Substitutions in a nanobody designed against a DjlA N-terminal domain protein

The target was a co-chaperone DjlA N-terminal domain-containing protein from Rhodospirillales: MRQELQEIKVHIYEDGSISESELRLLRGLFAGGFGEEEAALLLDLNNVLSGEGLPEAFADLFVEMLAGYVVVDGAIDAARWEWMRSTMLNDNVIDAIELRLLGEIAARAKFVPDSLARYLK

The starting nanobody, numbered sequentially along its chain, was: DVQLVESGGGLVQPGGSLRLSCAASGRTFSNYPMGWFRQAPGKEREFVVAIGSDGTTLDAVSLEGRFTISRDNAKNTVYLQINSLRPEDTAVYYCASTRRKSPEAFYYGIGKLYWGQGTLVTVSS

Modelled complex:
Amino acid sequence: MRQELQEIKVHIYEDGSISESELRLLRGLFAGGFGEEEAALLLDLNNVLSGEGLPEAFADLFVEMLAGYVVVDGAIDAARWEWMRSTMLNDNVIDAIELRLLGEIAARAKFVPDSLARYLK
Amino acid sequence: DVQLVESGGGLVQPGGSLRLSCAASGRTFSNYPMGWFRQAPGKEREFVVAIGSDGTTLDAVSLEGRFTISRDNAKNTVYLQINSLRPEDTAVYYCASTRRKSPEAFYYGIGKLYWGQGTLVTVSS
Repeated sequence: MRQELQEIKVHIYEDGSISESELRLLRGLFAGGFGEEEAALLLDLNNVLSGEGLPEAFADLFVEMLAGYVVVDGAIDAARWEWMRSTMLNDNVIDAIELRLLGEIAARAKFVPDSLARYLK
Repeated sequence: DVQLVESGGGLVQPGGSLRLSCAASGRTFSNYPMGWFRQAPGKEREFVVAIGSDGTTLDAVSLEGRFTISRDNAKNTVYLQINSLRPEDTAVYYCASTRRKSPEAFYYGIGKLYWGQGTLVTVSS
């Protein structure tokens, strides 16, 4: 993970929460590009901080960016979906933000694979 | 409730090795990270090492790799191998669990941690 992303992650974890200024920094960094490292950062932030009352603006950012990462022109990118599913859902415990993301992916996708549909019933 | 029971502590000489065990209750063990902490006399409890559900490990840099965590999900047990023991390693060692999905929650102290009773390790000649 490139140093800018690592530094923000460490700062957030030392605070134990995500501030409005940290959200602005994340949005700025993501505007410069959003790839696998940025997606991994969002997944890790949720994995560590879920249950600390993450702000709605974080949930909005999480869902917006990750759904856009996985769904390209209405099609689920199979490799990105499998990577994200294994990283995020490996324990069969789904938090509210993760469930919102899965719903958004399904809403954007032309076809919902069984591997996604099983989480939405 | 999660229940954690540590064992394997005892008296060892400097330079020796010791393996601690922590038996955890329930199948939720395999879904979550596990960690080891220690508390030396007169000091605050400090992070030693953690292991994620995927086997990824995170250790305290100051411990110079002398502490190795492993897990056996079939036995619901986590282990701490301590090598090249020093008098400064004398402490009560605690097994810990979290409901967070990442072992970094232990290092940063995020969320509620669930503790065992501890096992005493004494390093002296």

All structures and binding outcomes were computed predictions, and none was measured experimentally.

Step 1. With S to T at position 102 and A to V at position 105, both in the nanobody's CDR3, the predicted complex seemed more loosely bound. S102 had grazed target D44, N47 and V48, and A105 had grazed V48. Both replacements were larger and β-branched and may have fitted poorly there, but the variant could not be placed reliably enough to tell.

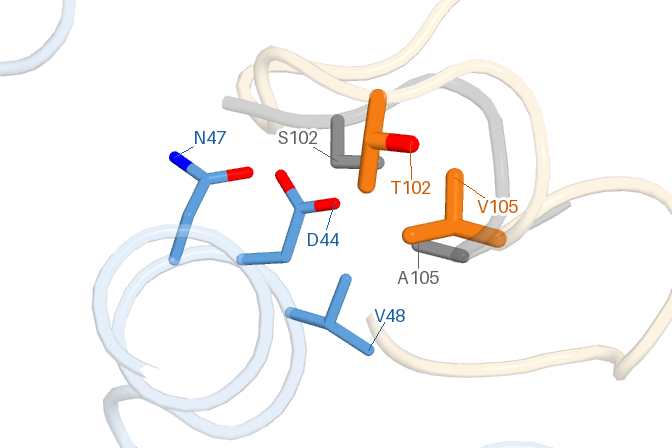
S to T at 102 and A to V at 105 near target D44, N47 and V48, with old side chains gray, new ones orange and target residues blue. Here and below, any dashes link polar atoms that lie close in one sampled model; the text goes by what most predictions agree on, which may be fewer bonds.

Step 2. Y to F at position 32 (CDR1), R to E at position 100 and G to D at position 111 (both CDR3) amounted to a large predicted loss for binding. Y32 had only brushed target D91 and V93, but R100 had formed a salt bridge with target E52, and the G111 backbone had hydrogen-bonded to the same residue. No dependable pose emerged. Two new carboxylates near E52 may have turned attraction into repulsion.

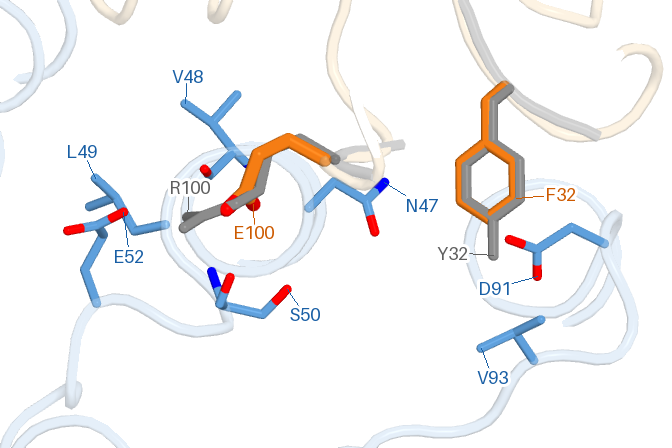
R to E at 100 and Y to F at 32, overlaid on the earlier pose, with target V48, E52 and D91.

Step 3. The predicted effect of Y to R at position 32 and E to V at position 104 (CDR3) was that binding became neither stronger nor weaker. R32 made no lasting contact. E104 had paired with target K9 and touched Y13, but lay near the like-charged D44, whereas V104 rested against Y13 and V48. Nonpolar contact and relief of repulsion may have offset the lost salt bridge. The starting design was retained.

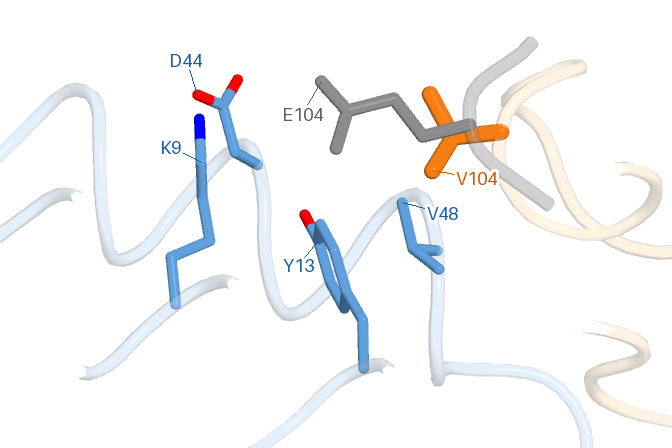
E to V at 104, with target K9, Y13, D44 and V48.

Step 4. Judged against the best design so far, the variant with S to I at position 102, Y to I at position 108 and I to V at position 110, all in CDR3, had a far looser predicted hold. Y108 had lain against target Y13 and E14, and I110 against Y13, G16, V48, L49 and E52. Shrinking both may have thinned this packing while I102 added bulk, although the new contacts could not be resolved.

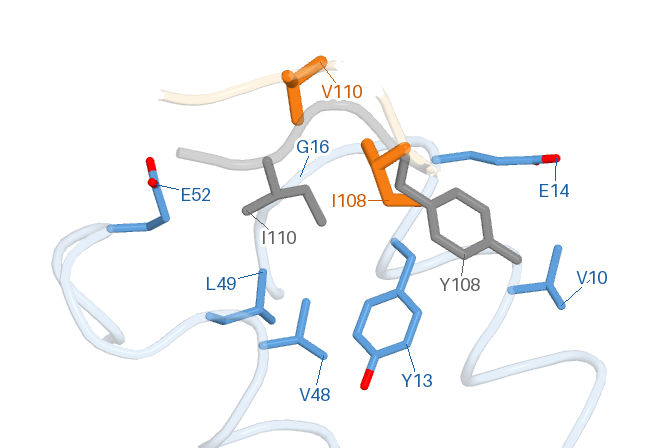
I to V at 110 and Y to I at 108, overlaid on the earlier pose, with target Y13, E14, V48 and L49.

Step 5. In the variant with Y to W at position 32, R to K at position 100 and G to K at position 111, the modelled interaction was weakened. Its placement was uncertain. K100 kept the positive charge but lacked the branched guanidinium group of R100, which had engaged both the backbone of target V48 and E52. The added bulk at binder positions 32 and 111 could also have been responsible.

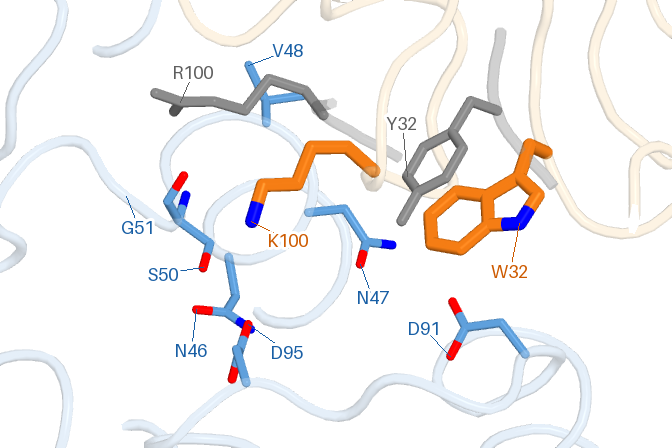
R to K at 100 and Y to W at 32, with target N47, V48, S50 and D91.

Step 6. The variant with S to N at position 102 and Y to F at position 108 was predicted to bind less tightly than the best design so far. N102 brought a larger, neutral amide to the site beside target D44, N47 and V48, while F108 kept the ring that had met Y13 and E14 but dropped its hydroxyl. No trustworthy pose was obtained, and the earlier contacts did not explain the loss.

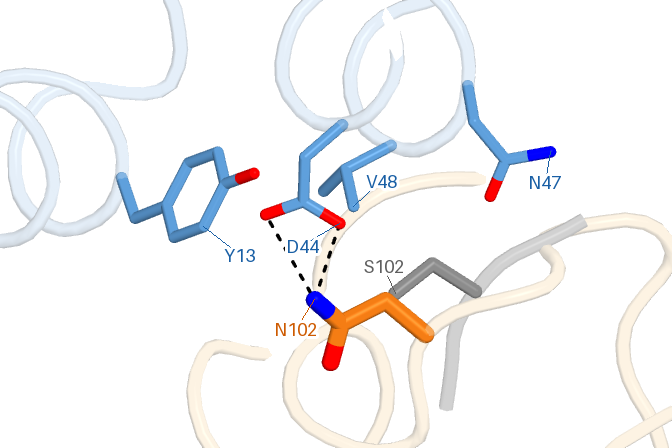
S to N at 102, with target Y13, D44, N47 and V48.

Step 7. With S to G at position 53 (CDR2), E to A at position 104 and Y to R at position 108, the computed complex seemed more loosely bound. S53 had only skimmed target N90. A104 gave up the salt bridge to target K9 with little nonpolar surface in return, and R108 removed a ring from beside Y13. Either might have mattered, but the binding mode remained unclear.

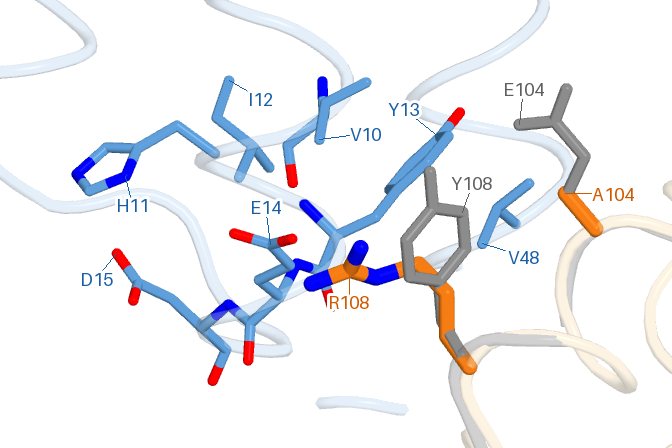
Y to R at 108 and E to A at 104, overlaid on the earlier pose, with target V10, Y13, E14 and V48.

Step 8. S to D at position 102, E to Y at position 104 and Y to F at position 108 amounted to a large predicted gain for binding. Where S102 had made only glancing contacts, D102 formed a salt bridge with target K9, hydrogen-bonded to Y13 and lay against Y13 and V48, despite the nearby D44. Y104 covered target V10 and Y13, and F108 added V10 to the contacts with Y13 and E14. The acid paired with K9 had thus moved from position 104 to 102, apparently freeing 104 for aromatic packing against the target helix.

Elsewhere, binder Y32 gained a hydrogen bond to target D91 as N31 lost touch with it, and R100 shifted its packing from target G51 and E52 to V48, gaining a hydrogen bond to the N47 backbone. No single substitution could be credited, and F108 had also been present in step 6. All three were carried forward in the new best design so far.

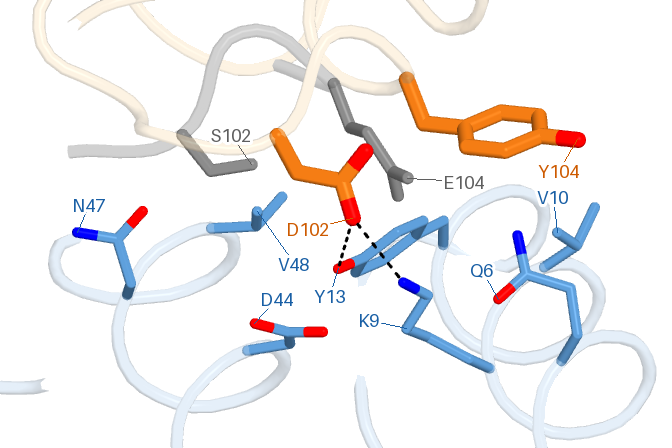
S to D at 102 and E to Y at 104, with target K9, V10, Y13 and D44.

Step 9. The likely effect of Y to K at position 32, K to H at position 101 (CDR3) and Y to M at position 104 was that predicted binding became much weaker. K101 had formed a salt bridge with target D91 and hydrogen bonds with N47 and N90, which a shorter, mostly neutral histidine would struggle to reproduce. The Y32 hydroxyl and Y104 ring were removed too, and no settled pose was found.

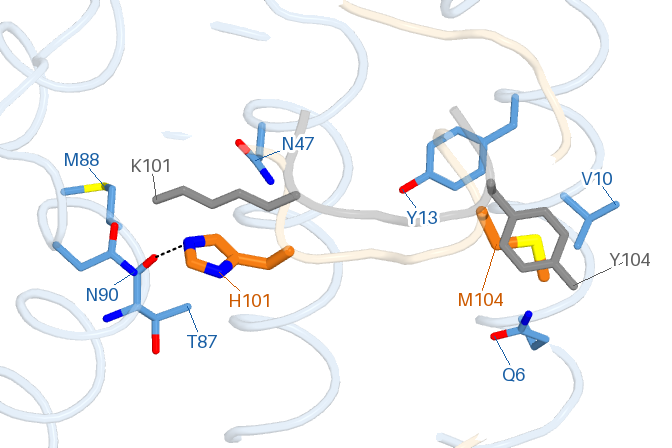
K to H at 101 and Y to M at 104, with target V10, Y13, N47 and N90.

Step 10. Relative to the best design so far, the variant with Y to E at position 32, K to L at position 101 and G to Y at position 111 had a far looser modelled hold. Its position was poorly defined. Target D91 probably lost both binder partners, since L101 could not form a salt bridge and E32 offered a like charge in place of a hydrogen-bond donor. Y111 added a ring where glycine had just reached target E52.

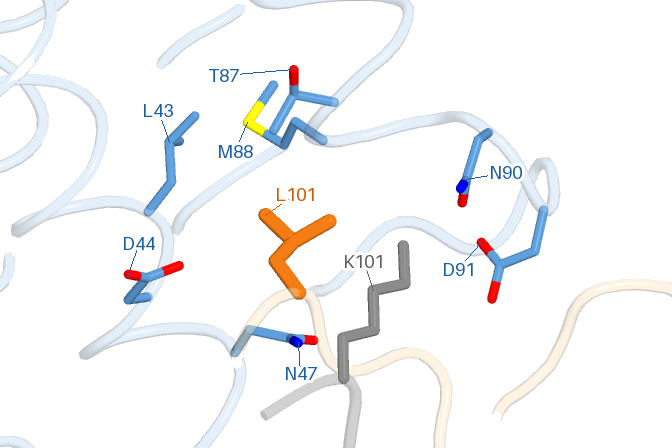
K to L at 101, with target N47, M88, N90 and D91.

Step 11. In the variant with R to M at position 100 and I to W at position 110, the predicted interaction was greatly weakened. R100 had hydrogen-bonded to the backbone of target N47, V48 and S50 and paired with E52, roles that a methionine side chain cannot fill. W110 may have been too large for the space I110 occupied beside target Y13, V48 and L49. Neither idea could be checked without a reliable pose.

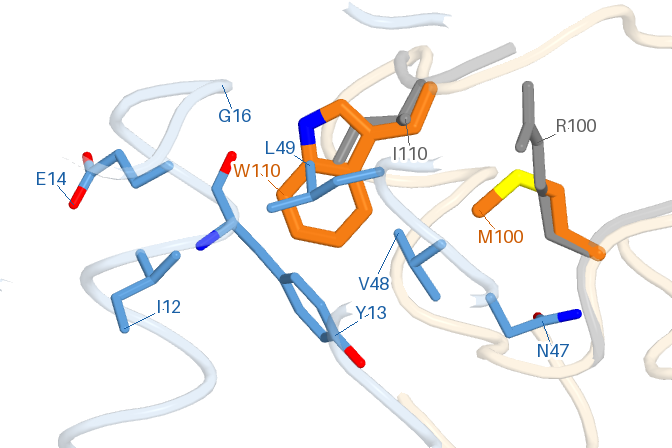
R to M at 100 and I to W at 110, overlaid on the earlier pose, with target Y13, N47, V48 and L49.

Step 12. The variant with R to N at position 100 and F to W at position 108 was expected to bind far less tightly than the best design so far. Although polar, N100 was probably too short to reach the target backbone from N47 to S50. W108 enlarged a ring already seated against target V10, Y13 and E14. The new arrangement was indeterminate.

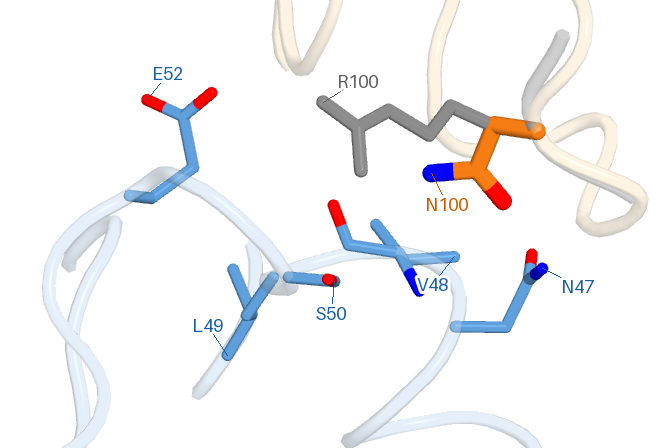
R to N at 100, overlaid on the earlier pose, with target N47, V48, S50 and E52.

Step 13. With T to S at position 56 (CDR2) and Y to D at position 104, the modelled complex seemed much more loosely bound. No clear pose was found. T56 had made no persistent contact, so the likelier cause was D104, which replaced the ring covering target V10 and Y13 with a small acid, close to the binder's own D102.

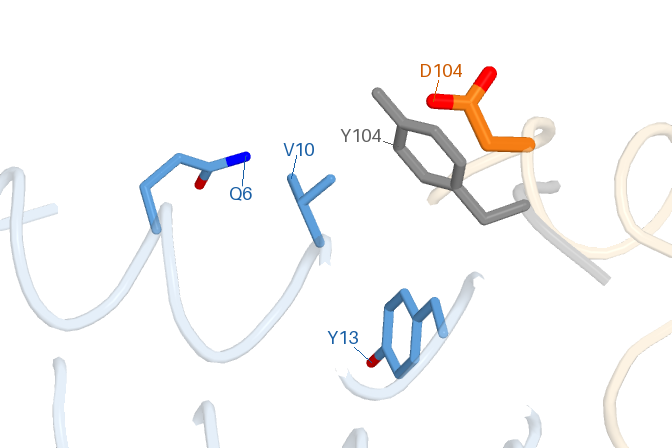
Y to D at 104, with target Q6, V10 and Y13.

Step 14. Y to I at position 32, Y to K at position 104 and F to M at position 108 amounted to a large computed loss for binding. I32 had no hydroxyl for target D91, and both rings over target V10 and Y13 gave way to flexible chains, one of them charged. The variant could not be docked with confidence, but that patch plausibly preferred flat, aromatic partners.

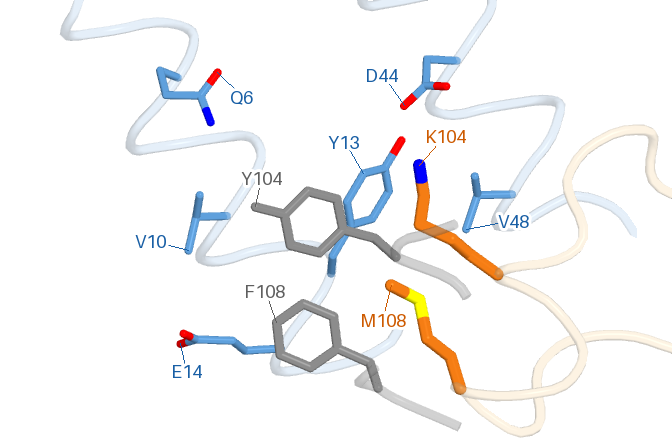
F to M at 108 and Y to K at 104, with target V10, Y13 and E14.

Step 15. The predicted effect of F to R at position 108 and K to D at position 112 (CDR3) was that binding became much weaker. R108 might in principle have paired with target E14, but it sacrificed the ring against V10 and Y13. K112 had no stable target contact, though reversing its charge near an acidic target may have contributed. The pose was too uncertain to separate these effects.

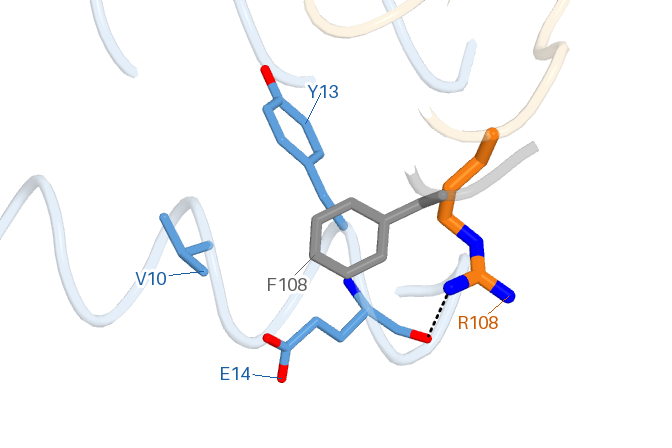
F to R at 108, with target V10, Y13 and E14.

Step 16. Compared with the best design so far, the variant with D to S at position 102, Y to A at position 104 and I to E at position 110 had a far looser predicted hold. No credible placement emerged. S102 left target K9 without its acidic partner, A104 presumably uncovered V10 and Y13, and E110 brought a charge to the nonpolar V48 and L49, near the like-charged E52.

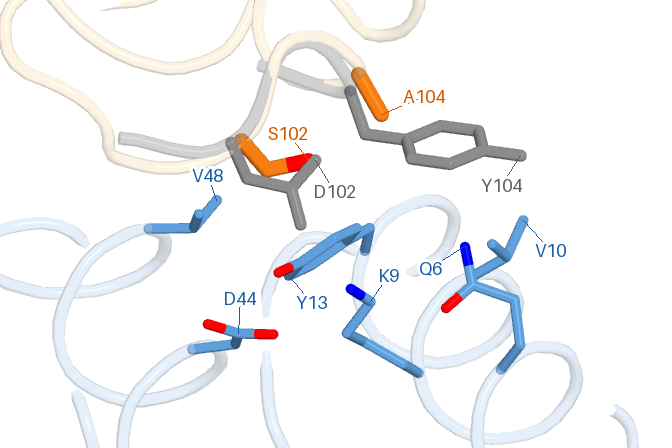
D to S at 102 and Y to A at 104, overlaid on the earlier pose, with target K9, V10 and Y13.

Step 17. In the variant with R to N at position 99 and F to L at position 106, both in CDR3, the predicted interaction was strengthened. R99 had grazed target N47, but N99, F106 and L106 made no consistent target contact. Binder A105 settled against target V48, while R100 lost its salt bridge with target E52 and I110 lost contact with that residue. These changes did not readily explain the gain, which may have reflected an altered loop shape. Both substitutions were kept.

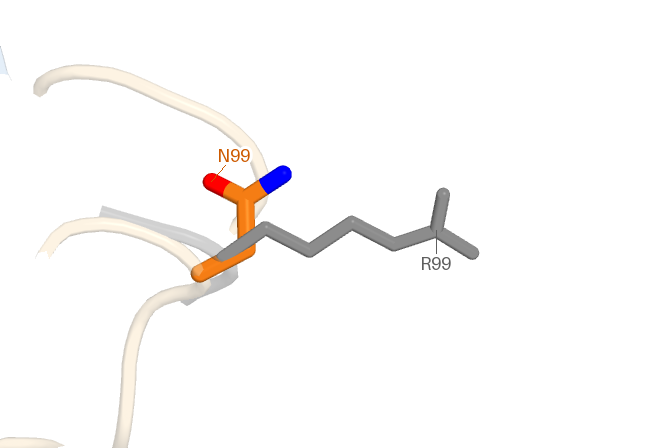
R to N at 99, with no target residue close enough to be drawn.

The best design overall combined the substitutions of steps 8 and 17. It was predicted to bind far better than the starting nanobody, with moderate confidence in its interface. Its sequence was: DVQLVESGGGLVQPGGSLRLSCAASGRTFSNYPMGWFRQAPGKEREFVVAIGSDGTTLDAVSLEGRFTISRDNAKNTVYLQINSLRPEDTAVYYCASTNRKDPYALYFGIGKLYWGQGTLVTVSS

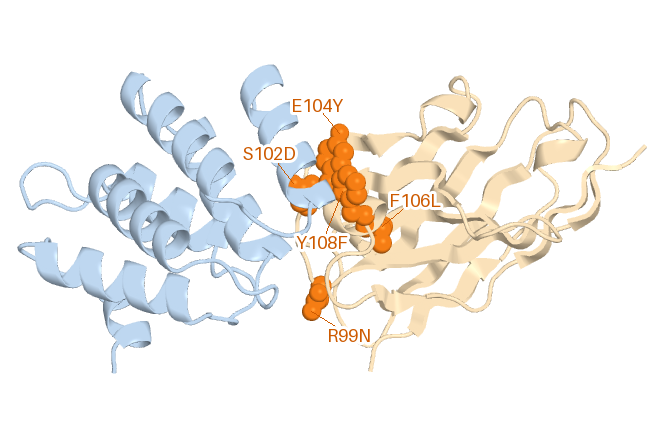
The whole final complex, with the target pale blue, the binder pale orange and side chains that differ from the start as orange spheres.

The predictions favored a binder whose CDR3 combined nonpolar packing with precisely placed charges, although every substitution was tested alongside others. Aromatic residues at binder positions 104 and 108 covered target V10 and Y13, I110 met Y13 and V48, and A105 touched V48. An acid at 102 paired with target K9 and hydrogen-bonded to Y13. Long basic side chains suited the polar part of the site: R100 bonded to the target backbone at N47, V48 and S50, and K101 engaged N47, M88, N90 and D91, with Y32 of CDR1 also bonding to D91. A salt bridge to target E52 appeared dispensable.

The predictions disfavored variants that replaced R100 or K101, changed the size or charge of I110, or gave G111 a side chain. They also disfavored losing or substantially enlarging the ring at 108 and, once D102 was present, losing the ring at 104.